Minibinder replacements against a Prunus RNA ligase/cyclic nucleotide phosphodiesterase family protein

Target sequence: MENSETTTTISSAPNPVRQKVRTYAAWAVIPDHVSNRIKKVMEGLRDEFGGPEITPHIPVLGSIRTREDDVIRNFKEACGKSSCFPCTVVDVLPGPFYYQNVYLFIHPDQVTYPIRNFTDHFDQLASMPHFSLLYGELIDEEKEKAKERAMVLDDGLVGLTFTITRFALYKCNKDRTQQSWEKIAEHSLPR

Starting binder sequence: MKKYIPKEIAEKFLEKAGYDKEKYIETGIMFVLHFAYLYKGKRPNGSTEISEEDMEEFLKKYL

The two are predicted to dock like this:
Amino acid sequence: MENSETTTTISSAPNPVRQKVRTYAAWAVIPDHVSNRIKKVMEGLRDEFGGPEITPHIPVLGSIRTREDDVIRNFKEACGKSSCFPCTVVDVLPGPFYYQNVYLFIHPDQVTYPIRNFTDHFDQLASMPHFSLLYGELIDEEKEKAKERAMVLDDGLVGLTFTITRFALYKCNKDRTQQSWEKIAEHSLPR
Amino acid sequence: MKKYIPKEIAEKFLEKAGYDKEKYIETGIMFVLHFAYLYKGKRPNGSTEISEEDMEEFLKKYL
């Protein structure tokens, strides 16, 4: 576990401790009023259909393996070259994956370029933006019921509009519910 | 007329675009599903059948 580097010539400085490679992700931070509103919908869905508690977010940078000081520096630089962007919920949709069993579909025209601009700093394919309401492995009939329930719990979801002004960087771990992921940086986006 | 499922289209997209298929397959599938929903009126289901013509339109749009 120890790394050793020989400093040439005069110096006897101790070898620096190399940071280990770890896994990181970045999320768009949801404005508090929208986040609180959506948490109520998520709670109602979990009460009926199960699943873990989810921190409201839109994924921006998928998991990458790198050193922490490198990712924090790159994150801050990429945020500084980004812009705020609006999000509009187009629909509430069922999806085929655990992390997208039921989600808010965000209009891609508003978000695709800002997110790609950010992820290009990390050489990563940007995800199609989504705002998950429910994680799970429901069958299609249950997903349809959950989608309909979400719209009953809040009949203003379609057309909901908010602005992304901040990204947050997380240190990931093996917790698939993401609740123990550690936020290690958060940064505002220029206008 | 030949039909495809979203995974098949996503794999072709990722290969042509030079992305690691294992890492990005779910992302690719979501791109296809959202395209099908927005432009073809199809529900986002991983088993949804996509025509060859729609597949070619998807590839032209995103490659």

All structures and outcomes here come from model predictions, and none is an experimental measurement.

Mutant 1. With phenylalanine in place of the binder's His34, predicted binding is much weaker than for the baseline (the best design so far, here the starting one). His34, in helix 2, hydrogen-bonds to target Tyr103 and lies against Tyr103, Phe105 and Met128. Phenylalanine cannot form that bond, which may explain why the mutant has no reliable pose. His34 stays.

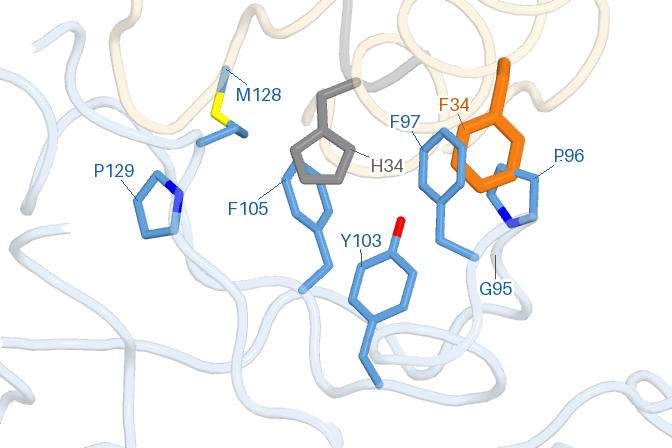
Phenylalanine (orange) in place of His34 (gray), overlaid on the baseline pose, with target residues including Tyr103, Phe105 and Met128 in blue. Only one of the repeated predictions is pictured each time, with dashes for its possible hydrogen bonds; the discussion ignores those that don't recur across predictions.

Mutant 2. Valine in place of the binder's Pro44 makes predicted affinity fall sharply. This loop proline rests on target Leu93, whereas the mutant cannot be placed with confidence. Valine is also nonpolar, so the missing feature may be the ring that restrains the backbone. Proline is kept.

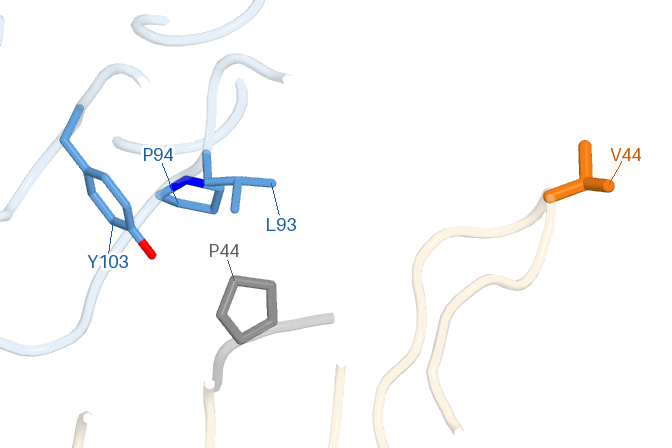
Valine in place of Pro44, overlaid on the baseline pose near target Leu93, Pro94 and Tyr103.

Mutant 3. Tyrosine in place of Lys23, in binder helix 2, is predicted to be strongly deleterious and is dropped. The lysine only grazes target Ser63 and Gln124, yet the mutant yields no dependable complex. Such light contacts do little to explain the result, though a rigid ring may fit this polar edge poorly.

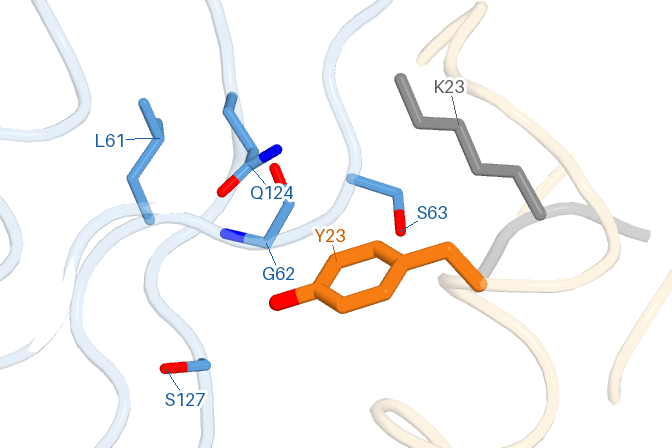
Tyrosine in place of Lys23, near target Ser63, Gln124 and Ser127.

Mutant 4. Predicted binding is greatly reduced with arginine in place of the binder's Tyr24. From helix 2, the tyrosine both leans on target Leu125 and hydrogen-bonds to its backbone. Arginine can donate hydrogen bonds but is probably a poor cover for a leucine side chain. The mutant's pose is uncertain, and Tyr24 remains.

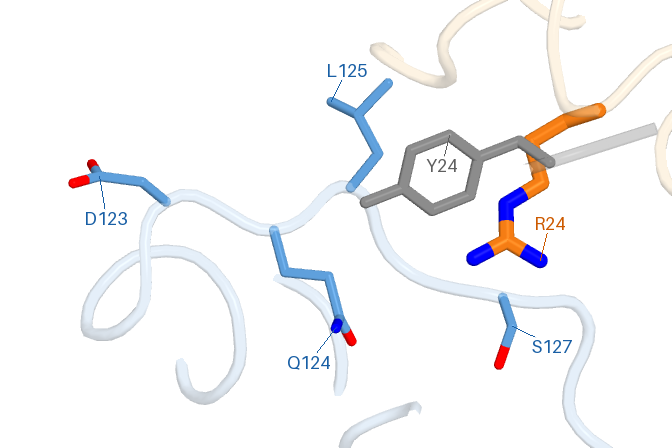
Arginine in place of Tyr24, beside target Asp123, Gln124 and Leu125.

Mutant 5. For arginine in place of the binder's Met30, predicted affinity is far lower. Met30 reaches from helix 2 into a largely nonpolar patch formed by target Pro96, Phe97, Gln100, Tyr103 and Met128. Burying a charge there is likely to be costly, and no credible pose emerges. The baseline keeps methionine.

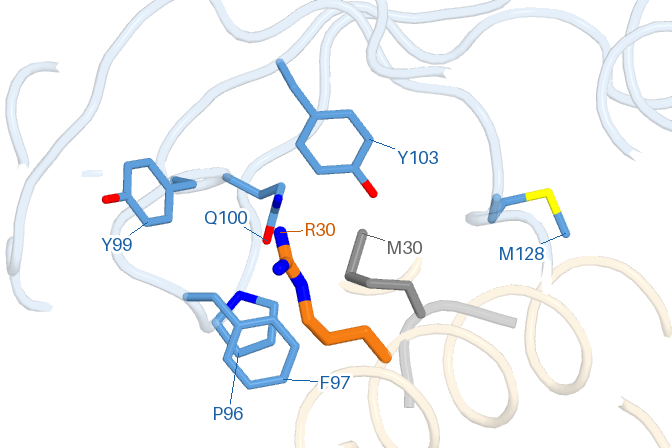
Arginine in place of Met30, overlaid on the baseline pose among target Pro96, Phe97, Gln100, Tyr103 and Met128.

Mutant 6. Aspartate in place of the binder's Glu26 leaves predicted binding much weaker. Glu26, in helix 2, lies against target Phe97, while the mutant has no well-defined placement. The charge is the same, so aspartate's shorter reach or lower helix propensity may be responsible. The replacement is discarded.

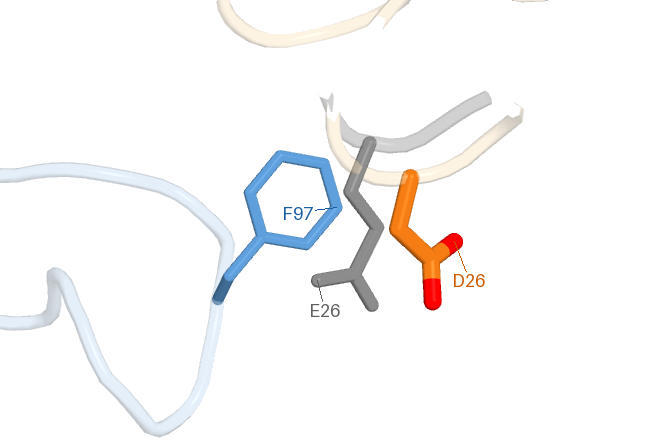
Aspartate in place of Glu26, overlaid on the baseline pose beside target Phe97.

Mutant 7. Predicted affinity falls steeply with lysine in place of Leu33, in binder helix 2. Leucine makes a nonpolar contact with target Pro96, whose ring offers nothing to offset a positive charge. That mismatch plausibly accounts for the lack of a reliable pose, and lysine is not adopted.

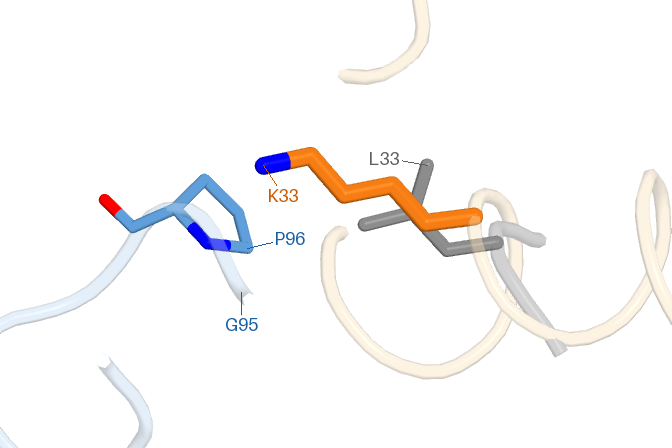
Lysine in place of Leu33, overlaid on the baseline pose near target Gly95 and Pro96.

Mutant 8. Leucine in place of the binder's Phe31 is predicted to be highly deleterious. The helix 2 phenylalanine covers target Ser127 and Met128, and the mutant cannot be positioned with any certainty. Leucine is still hydrophobic, which suggests that the ring's size or flat face matters. Phe31 is retained.

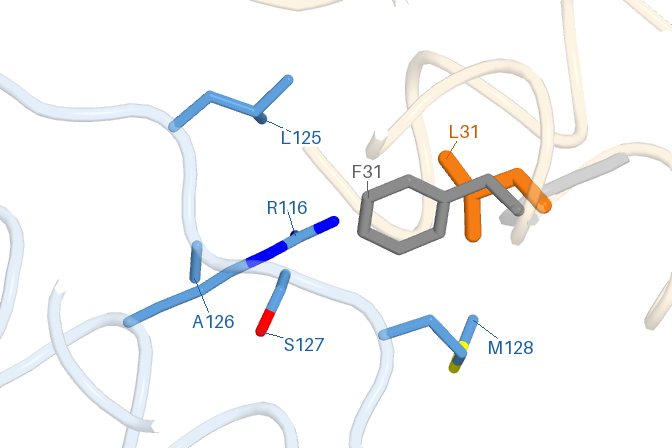
Leucine in place of Phe31, overlaid on the baseline pose near target Leu125, Ser127 and Met128.

Mutant 9. With tryptophan in place of the binder's Thr27, predicted binding is severely reduced. Threonine sits in helix 2 against target Leu125, where the much larger indole may have no room. The modelled complex is unreliable, and the baseline is unchanged.

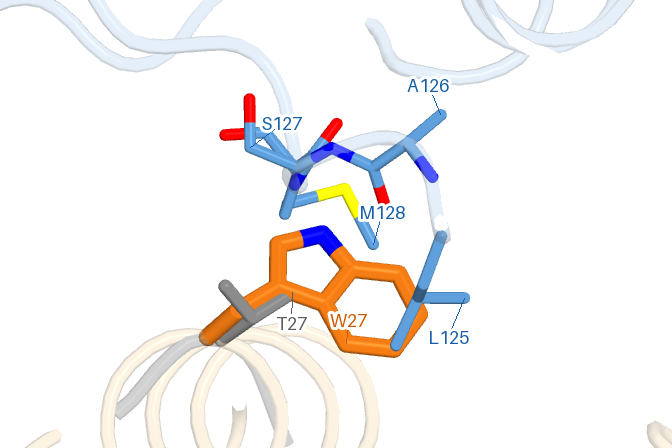
Tryptophan in place of Thr27, overlaid on the baseline pose beside target Leu125 to Met128.

Mutant 10. With leucine in place of the binder's Gly46, predicted binding is much stronger. The loop glycine hardly reaches target Pro96, whereas leucine settles against it. The added side chain probably buries nonpolar surface that glycine leaves open, and it may also stiffen the loop. This mutant becomes the baseline.

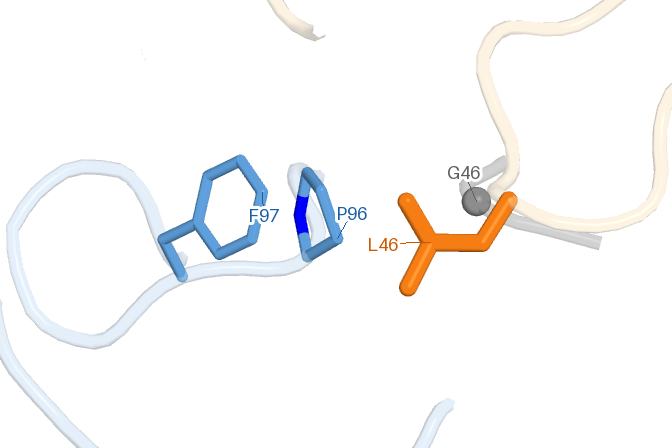
Leucine in place of Gly46, next to target Pro96 and Phe97.

Mutant 11. Phenylalanine in place of the binder's Tyr19 gives a far lower predicted affinity. In the baseline, this loop tyrosine rests on target Gln124 and Leu125, but phenylalanine holds no lasting contact and the binder shifts. Binder Phe13 leaves Leu125, Phe31 leaves Ser127, and Lys23 loses its hydrogen bond to the target's Ser63 backbone. The hydroxyl may help orient this region, although it has no identified hydrogen bond to the target. Tyr19 stays.

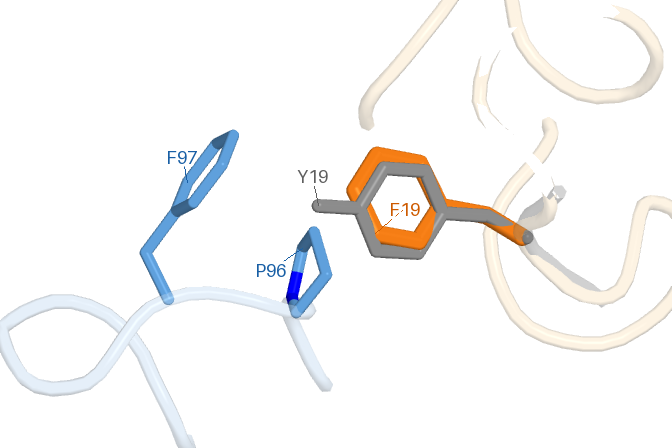
Phenylalanine in place of Tyr19, with the baseline binder overlaid on the new pose and target Pro96 and Phe97 drawn.

Mutant 12. Predicted affinity rises with isoleucine in place of the binder's Leu33. Isoleucine only brushes target Pro96, where leucine makes fuller contact, but binder Phe31 now also reaches target Pro129. The benefit may therefore be indirect, with a differently branched, still nonpolar side chain letting helix 2 sit better. The new baseline carries Ile33 and Leu46.

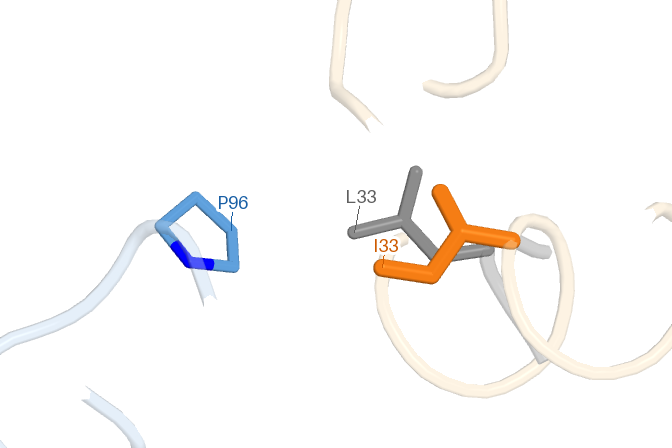
Isoleucine in place of Leu33, beside target Pro96.

Mutant 13. Tryptophan in place of the binder's His34 makes predicted binding much weaker. The indole still meets target Phe105 and Met128 but loses both the hydrogen bond and the packing with Tyr103. Binder Tyr19 also parts from Gln124, and Phe31 from Ser127 and Pro129. Taken with mutant 1, this suggests that the site needs a compact ring able to bond to Tyr103. Histidine is kept.

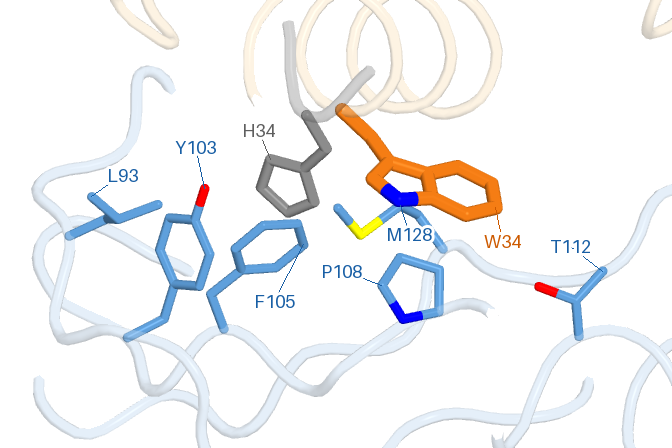
Tryptophan in place of His34, among target Tyr103, Phe105, Pro108 and Met128.

Mutant 14. Isoleucine in place of the binder's Thr27 is predicted to be strongly deleterious. Although a nonpolar group might seem suited to threonine's contact with target Leu125, no trustworthy pose results. Like tryptophan, isoleucine is larger than threonine and lacks its hydroxyl, and either difference could matter. Thr27 remains.

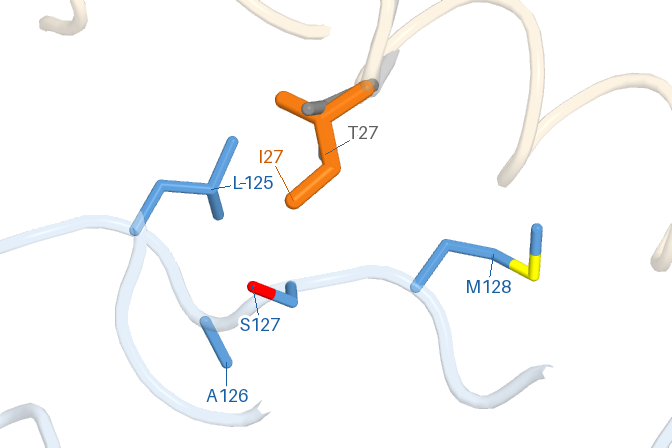
Isoleucine in place of Thr27, overlaid on the baseline pose beside target Leu125 to Met128.

Mutant 15. Predicted affinity is much lower with phenylalanine in place of the binder's Leu46. Both side chains lie on target Pro96, but in the mutant, binder Ile29 loses its contact with target Phe97. The ring may crowd the neighboring packing, so a medium-sized side chain seems to suit this position best. Leucine stays.

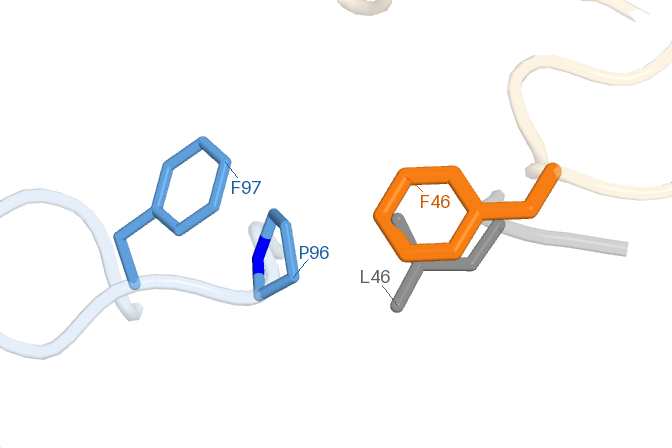
Phenylalanine in place of Leu46, next to target Pro96 and Phe97.

Mutant 16. With valine in place of the binder's Ile9, predicted binding is reduced. Neither residue, in helix 1, keeps contact with the target. Binder Tyr24 gains packing on target Gln124, but Tyr19 loses it, and Lys23 gives up its hydrogen bonds to Gln124 and the Ser63 backbone. The smaller side chain may alter the binder's internal packing and thereby move these residues. It is not carried forward.

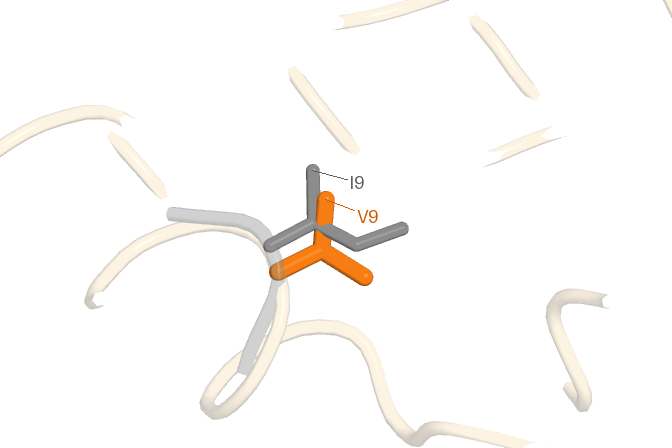
Valine in place of Ile9, with no target residue near enough to be drawn.

Mutant 17. Methionine in place of the binder's Phe31 lowers predicted affinity. It keeps the contact with target Met128 and adds Leu125, but gives up Ser127 and Pro129. Binder Met30 also comes away from Met128, and Tyr19 from Gln124. As with leucine, an aliphatic side chain seems unable to reproduce the ring's fit, and Phe31 is kept.

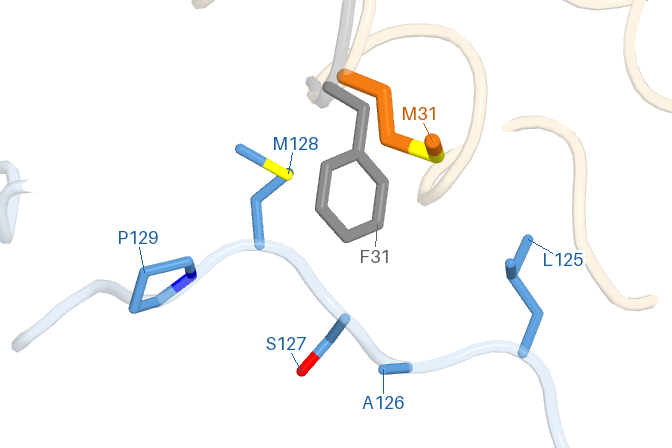
Methionine in place of Phe31, near target Leu125, Ser127, Met128 and Pro129.

The best design overall is mutant 12, with leucine in place of Gly46 and isoleucine in place of Leu33. Its modelled interface is confident, and its predicted binding is much stronger than that of the starting binder.

Final binder sequence: MKKYIPKEIAEKFLEKAGYDKEKYIETGIMFVIHFAYLYKGKRPNLSTEISEEDMEEFLKKYL

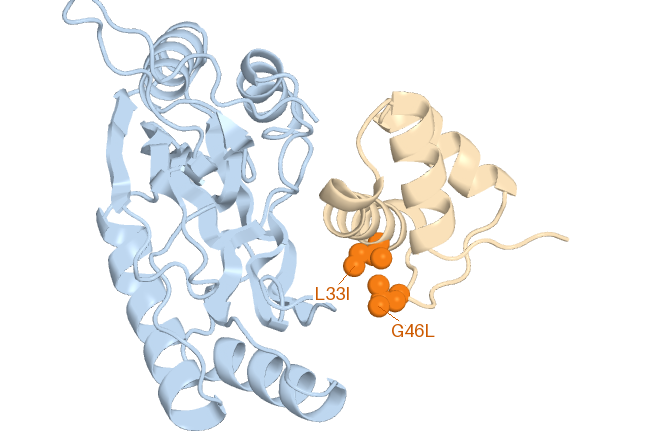
The final complex, with the target in pale blue, the binder in pale orange and the side chains of Ile33 and Leu46 as orange spheres.

Against this target, the predictions favor a helix with closely fitted, mostly uncharged side chains at its center. Binder Met30 supplies a flexible nonpolar chain to the patch around target Pro96, Phe97 and Met128, His34 a compact hydrogen-bonding ring to Tyr103, and Phe31 an aromatic face to Ser127 through Pro129. Around target Leu125 and Gln124, the preference is for small Thr27, tyrosines at 19 and 24, and lysine at 23. Near target Pro96 and Phe97, it is for leucine at 46, isoleucine at 33 and glutamate at 26, with Pro44 resting on Leu93. Binder Tyr37, Leu38 and Tyr39 extend the interface toward target Asp91, Phe105 and Asp109 but are untested.

The predictions argue against positive charge at binder positions 24, 30 and 33, extra bulk at 27 and 34, an aromatic ring at 46, and loss of the ring at 31. Even conservative replacements at Tyr19, Glu26 and Ile9, the last away from the interface, are predicted to weaken binding.